Student: Which surface of the target does this binder cover?

Tutor: It covers a patch of strands, with adjoining loops and helical residues, on an archaeal MoaD family protein. The patch mixes hydrophobic and charged side chains. All structures and binding effects here are computed predictions, with none measured in a laboratory.

Student: The target sequence is: MVKVKFLLFATLRETYNTKEIEVECDGTLKDAVVKASEKLGKEFYNEIFEDGSYRKDRIILINGRHIQFVTTQELKDGDTIAVFPPIAGG

The starting design, an 88-residue minibinder, is: PATLTLNFVAENLKGETKNVTVTITLDKGKEDYAYKGKPDALKKDKNYVVSAHAAIDDGTLYYAAKLVSKKDPDLDWYATFVSATLNQ

The predicted pose of the binder on its target:
């Protein structure tokens, strides 16, 4: 099990009434998000995933790198996952 | 008012790269900033908008940006932070 931290920015801080949470997970991003959803509410899973795939309209950084360019999704102790809401397309 | 100039290297899924600059106007007491505007690096390409965030969390600055395609998200560019300059 590894300890990781979710950092929530912008309107996500208001929606979930926190700037950050720490979770223990099996080292996968999916499990980390499941564990975060247990603390924040089941709707949090949908900030990250849609139908088992990460949402392309979000900015999600693992240690400052966009998840689209992270070749392994193996999390390590002390990793941070920054989540930003979508900026309106319109 | 103070401004924060953010420099990024943007990469698309084809592996192409471009330098991107975003300027955000700072307000006192505000810790989270969102920017939507025309990308300098792609200013002739009407199909892109810069989407950027800057945030201060417990004394640490976080930056995130991407160039959002109006046509197809598979054409998006993903920006990696390089540097920031505070202008007063």
């Amino acid at each position: 099990m590894v300890k990781v931290k979710f950092l929530l920015f912008a309107t996500l801080r208001e929606t979930y009434n926190t700037k950050e949470i720490e979770v223990e997970c099996d080292g996968t991003l999916k499990d980390a998000v499941v564990k975060a959803s247990e603390k924040l509410g089941k709707e949090f899973y949908n900030e990250i995933f849609e139908d088992g795939s990460y949402r392309k309209d979000r900015i999600i950084l693992i240690n400052g790198r966009h998840i689209q360019f992270v070749t392994t999704q193996e999390l390590k102790d002390g990793d941070t996952i920054a989540v930003f809401p979508p900026i309106a397309g319109g | 008012p103070a401004t924060l100039t953010l420099n990024f290297v943007a990469e698309n899924l084809k592996g192409e790269t471009k330098n991107v600059t975003v300027t955000i106007t700072l307000d006192k007491g505000k810790e989270d900033y969102a920017y939507k505007g025309k990308p300098d690096a792609l200013k002739k390409d009407k199909n892109y908008v810069v989407s950027a965030h800057a945030a201060i969390d417990d004394g640490t600055l976080y930056y995130a940006a991407k160039l959002v395609s109006k046509k197809d998200p598979d054409l998006d560019w993903y920006a990696t932070f390089v540097s920031a300059t505070l202008n007063q």

With that as the baseline, what does the binder mutation A64Y do?

Tutor: The predicted effect is negative. A small side chain on strand 5 becomes a bulky aromatic one, but neither this candidate nor the start can be placed reliably on the target, so contacts cannot explain the result.

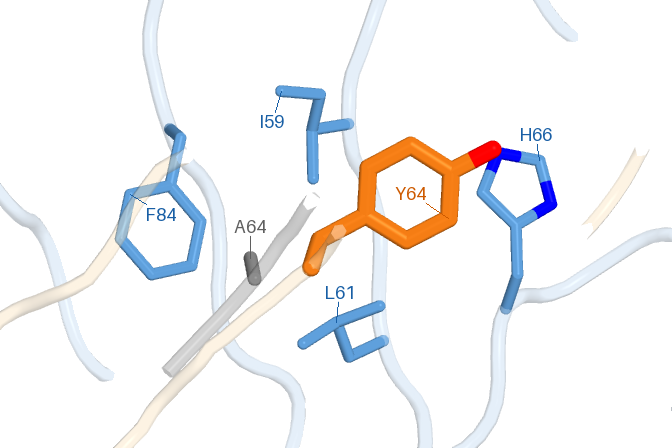
A64Y is shown with target Ile59, Leu61, His66 and Phe84, with the old side chain gray, the new one orange and target residues blue. Throughout, dashed lines are the polar contacts of just the one model drawn; a bond that most other predictions lack is treated as absent in the text.

Student: What about K36S+H53N?

Tutor: Together they have a negative predicted effect. Both side chains, on strands 3 and 4, become smaller while staying polar. The docking remains uncertain, and neither mutation can be blamed separately.

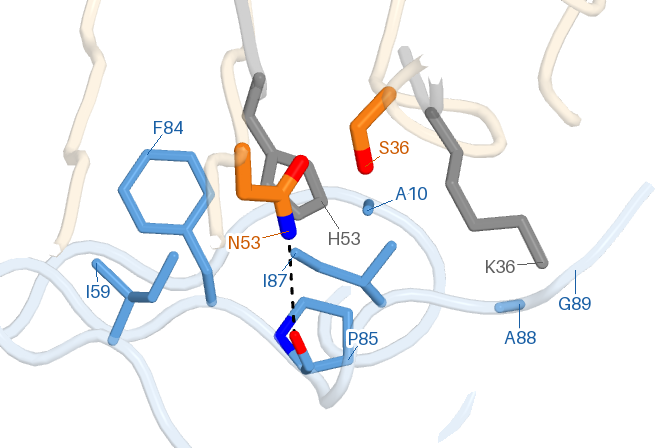
K36S+H53N appears with target residues including Phe84, Pro85 and Ile87.

Student: How does A64T fare?

Tutor: Its predicted effect is negative too. Threonine adds a branch and a hydroxyl next to the backbone, but there is still no trustworthy complex to interpret.

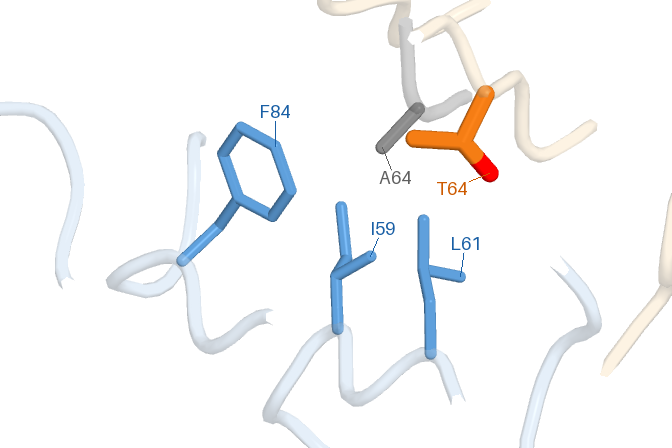
A64T is drawn with target Ile59, Leu61 and Phe84.

Student: And K66Y?

Tutor: The prediction is negative. Exchanging a flexible, charged side chain on strand 5 for a ring leaves the binder's placement unresolved. The start remains the baseline.

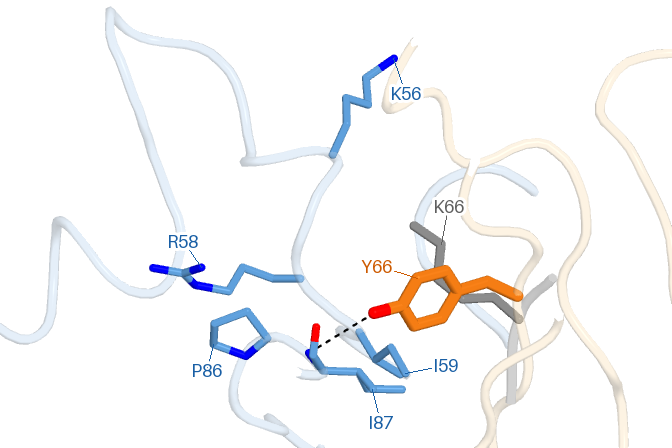
K66Y appears with target residues including Lys56, Arg58 and Ile59.

Student: What happens with E31A?

Tutor: The predicted effect is positive, and this candidate becomes the baseline. The binder now takes a well-defined position on the target. Its new Ala31, in a loop, makes no consistent contact there, so direct contacts do not explain the gain.

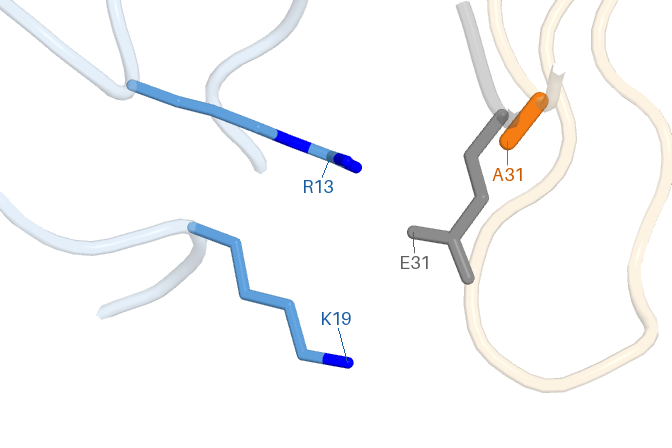
E31A is shown with target Arg13 and Lys19.

Student: What does S51E do on top of that?

Tutor: It has a positive predicted effect and is carried forward. At this strand 4 position, serine and glutamate both only graze target Ile59 and Ile87. Elsewhere, binder Leu13 settles against target Gln68 and Phe69, while binder Asp57 loses contact with target Phe9 and escapes the like charge of target Glu20. The benefit may therefore be indirect.

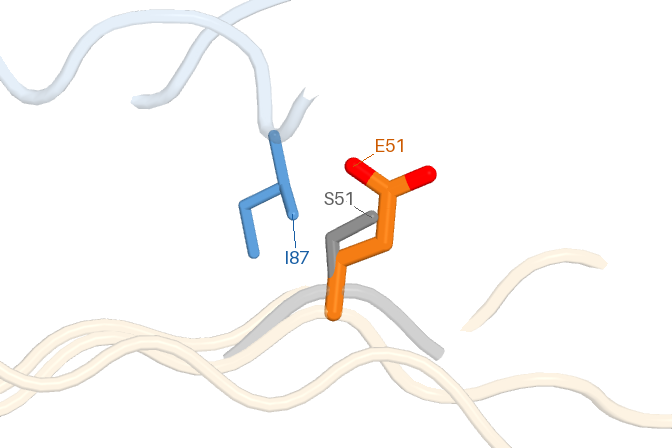
S51E is drawn with target Ile87.

Student: And D57R, on the same strand?

Tutor: Positive again in the prediction, so it joins the baseline. The aspartate forms salt bridges with target Arg13 and Lys19. Arginine instead pairs with target Glu20, lies against target Phe9 and Lys19, and hydrogen bonds to the target backbone at Leu8 and Lys19. Its longer reach plausibly suits this mixed surface.

Meanwhile, binder Asp32 pairs with target Arg13, and the backbone of binder Ala65 bonds to target His66. Target Lys56 gains contact with binder Pro73 but loses polar links to binder Asp76 and Tyr78.

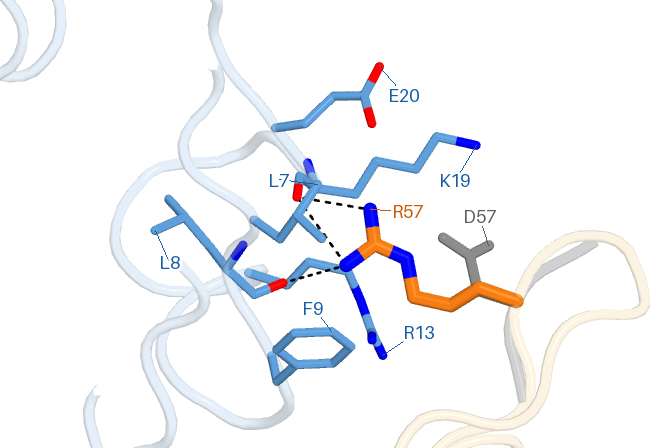
D57R appears with target Leu7, Leu8, Phe9, Arg13, Lys19 and Glu20.

Student: How does A64V compare with that baseline?

Tutor: The predicted effect is strongly negative. Binder Ala64 nestles against target Ile59 and Phe84, and with valine the complex loses its defined arrangement. Although valine is hydrophobic like those neighbors, there is probably no room for its extra methyl groups.

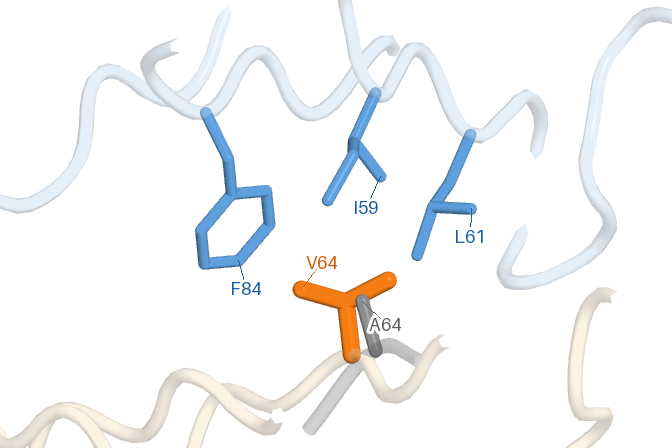
A64V is shown with target Ile59, Leu61 and Phe84.

Student: What about K36N?

Tutor: That has a large negative predicted effect. Binder Lys36 runs along the target's tail at Ile87, Gly89 and Gly90, hydrogen bonding to the Ile87 backbone. Asparagine keeps only the packing against Ile87, suggesting it is too short. The binder also loses links to target Glu20, Lys56 and His66.

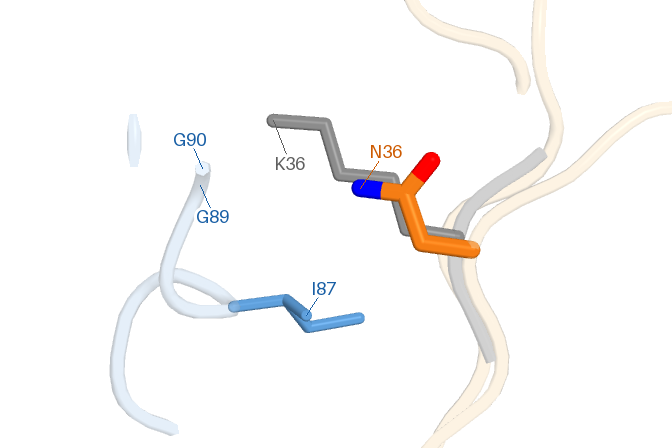
K36N is drawn with target Ile87, Gly89 and Gly90.

Student: And K36T+R57E?

Tutor: The pair's predicted effect is negative. Binder Thr36 scarcely reaches target Ile87. Binder Glu57 makes salt bridges with target Arg13 and Lys19, but gives up arginine's hydrogen bonds to the target backbone and its contacts with target Phe9 and Glu20. Either mutation could be responsible, and neither is kept.

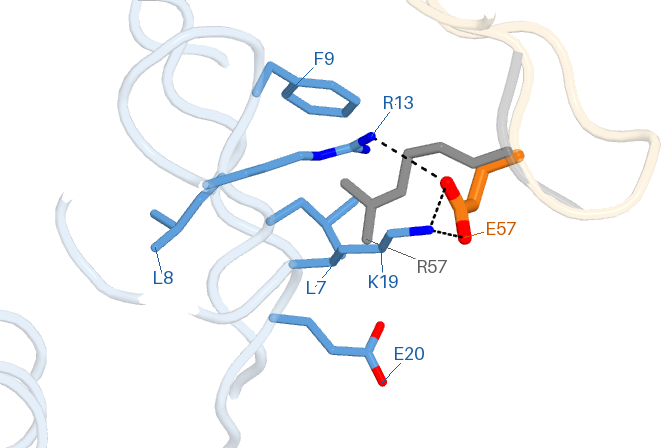
R57E appears with target residues including Phe9, Arg13, Lys19 and Glu20.

Student: What does K66Y do on the present baseline?

Tutor: Here the predicted effect is strongly negative. Binder Lys66 rests on target Ile59 and hydrogen bonds to the backbone of target Lys56. With tyrosine, no dependable placement emerges, perhaps because a rigid ring cannot fit where the flexible chain does.

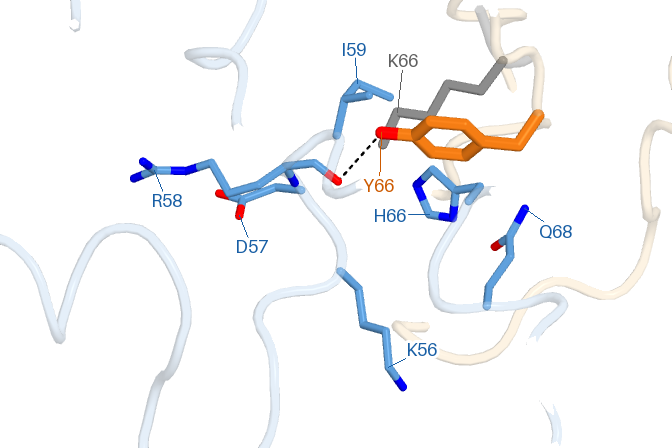
K66Y is shown with target residues including Lys56, Ile59 and His66.

Student: How about A31E+Y63P?

Tutor: The predicted effect is positive, making this the new baseline. Alanine has no lasting partner, whereas the restored binder Glu31 forms salt bridges with target Arg13 and Lys19. On strand 5, binder Pro63 only brushes target Leu61, as the tyrosine does. Binder Arg57 loses its bridge to target Glu20 and sits near the like charge of target Arg13.

The new bridges may help, but removing this same glutamate is favorable in the starting design. Its value may depend on its surroundings, or proline may supply the gain. The pair cannot tell us which.

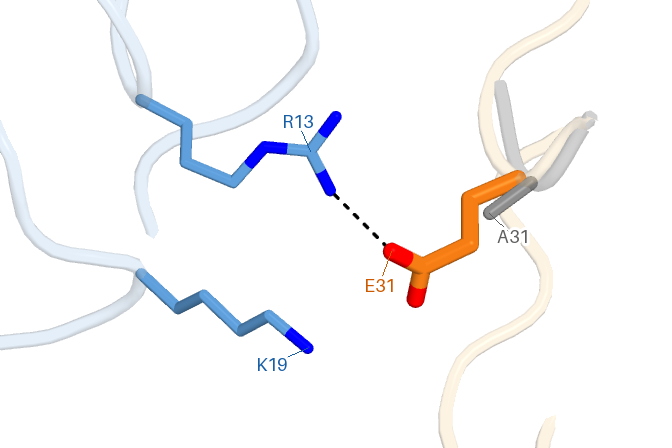
A31E is drawn with target Arg13 and Lys19.

Student: What happens with Y78T?

Tutor: It comes out negative in the prediction. Binder Tyr78, on strand 6, spans target His66, Gln68 and Phe69. Threonine no longer reaches Phe69, so the broad ring probably matters. The salt bridge from binder Asp74 to target Lys56 also disappears.

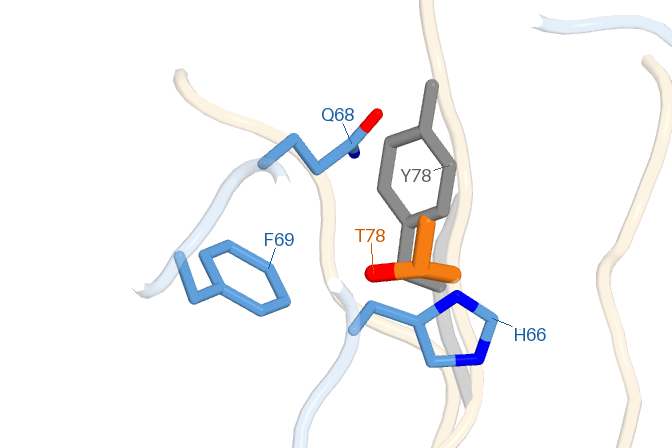
Y78T appears with target His66, Gln68 and Phe69.

Student: And A64Q?

Tutor: A strongly negative effect is predicted. Alanine's fit against target Ile59 and Phe84 gives way to an unresolved complex. Tyrosine, threonine, valine and glutamine differ in chemistry, but all are larger than alanine and all fare worse, which points to limited space.

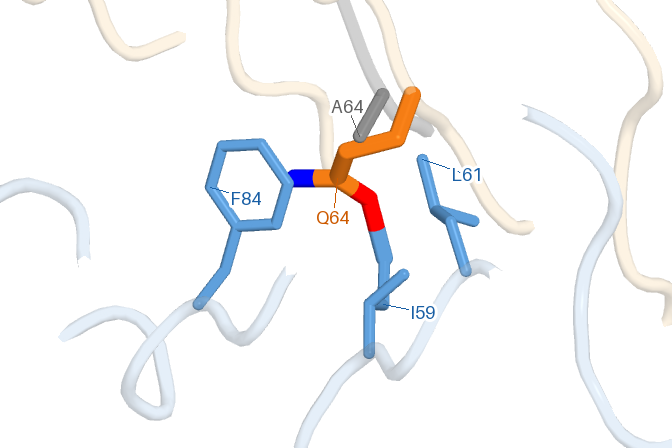
A64Q is shown with target Ile59, Leu61 and Phe84.

Student: What does K66D do?

Tutor: Its predicted effect is negative. Aspartate still touches target Ile59 and adds a hydrogen bond to target His66. However, target Lys56 loses both the bond to its backbone and its contact with binder Pro73. Lysine's length and ability to donate a hydrogen bond seem to count for more.

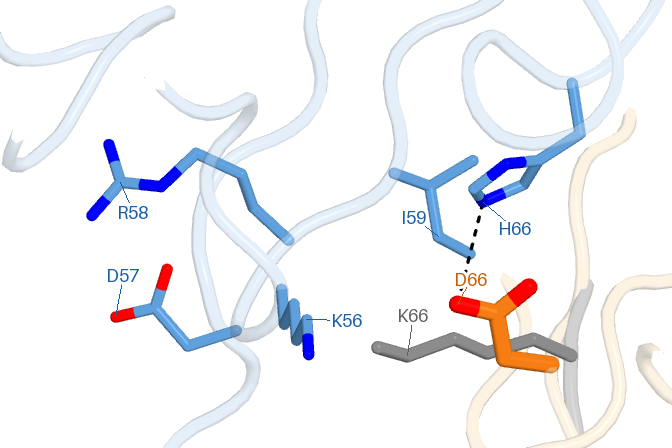
K66D is drawn with target Lys56, Asp57, Arg58, Ile59 and His66.

Student: How does H53I+K66S fare?

Tutor: The predicted effect is strongly negative, with no reliable docking left. In the baseline, binder His53 on strand 4 sits against target Phe84, Pro85 and Ile87 and hydrogen bonds to the Pro85 backbone. Isoleucine's side chain cannot make that bond, and serine is probably too short to replace binder Lys66 at target Lys56 and Ile59. Their shares of the loss are unknown.

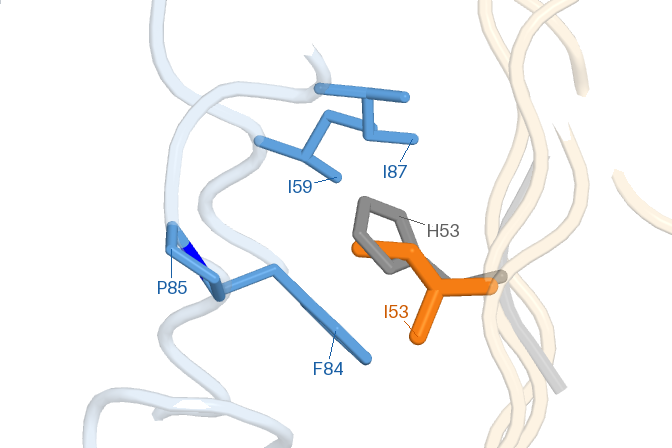
H53I appears with target Ile59, Phe84, Pro85 and Ile87.

Student: What about A65L+Y78V?

Tutor: This candidate also has a large negative predicted effect. Binder Leu65, on strand 5, lacks alanine's backbone hydrogen bond to target His66 and only skims target Ile59. Binder Val78 keeps target His66 and Phe69 but misses Gln68. Since leucine has the same backbone groups as alanine, the lost bond suggests a shifted strand, though either mutation might cause that.

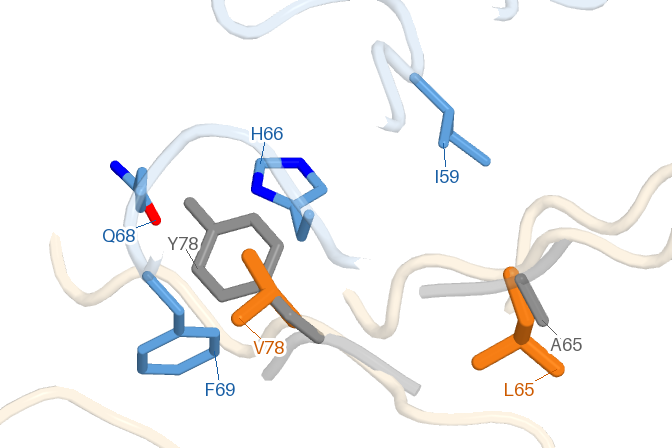
A65L+Y78V is shown with target Ile59, His66, Gln68 and Phe69.

Student: And R57Y?

Tutor: The predicted effect is essentially neutral, so the baseline stays. Tyrosine gives up arginine's hydrogen bonds to the target backbone and its contact with target Phe9. Instead it lies against target Leu7, Lys19 and Glu20, hydrogen bonds to that glutamate, and removes the like charge near target Arg13. These trades may cancel, suggesting that a positive charge is not essential here.

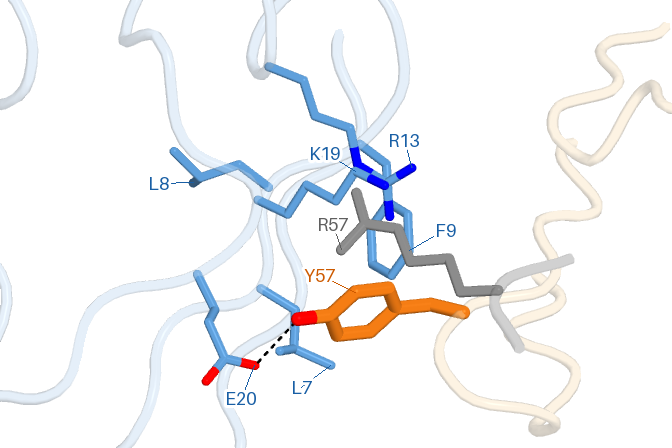
R57Y is drawn with target Leu7, Leu8, Phe9, Arg13, Lys19 and Glu20.

Student: Which candidate ranks highest overall?

Tutor: The one produced by A31E+Y63P, which ranks far above the start and has a confidently predicted interface. With position 31 back to glutamate, it differs from the start by S51E+D57R+Y63P.

Its sequence is: PATLTLNFVAENLKGETKNVTVTITLDKGKEDYAYKGKPDALKKDKNYVVEAHAAIRDGTLYPAAKLVSKKDPDLDWYATFVSATLNQ

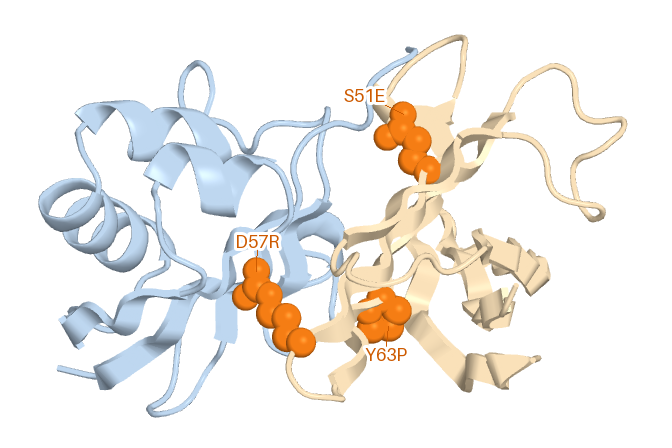
The whole final complex shows the target in pale blue and the binder in pale orange, with side chains that differ from the start as orange spheres.

Student: So what does this target want from a binder?

Tutor: The predictions favor a close-fitting sheet, with tiny binder Ala64 against target Ile59 and Phe84. Around it, they favor side chains that combine packing with hydrogen bonds to the target backbone: binder Lys36 at the tail, Lys66 near target Lys56, and probably binder His53, though it is never changed alone. Binder Tyr78 supplies a broad ring over target His66, Gln68 and Phe69, while the backbones of binder Ala65 and Ala79 bond to that histidine.

At binder position 57, arginine and tyrosine do about equally well. In the best candidate, the acidic partners for target Arg13 are binder Glu31 and Asp32, with Glu31 also reaching target Lys19. Glutamate is favored over serine at binder position 51, for unclear reasons.

The predictions argue against enlarging binder Ala64, shortening its Lys36 or Tyr78, placing a ring or an acid at its position 66, or returning an acid to its position 57, even though that offers salt bridges.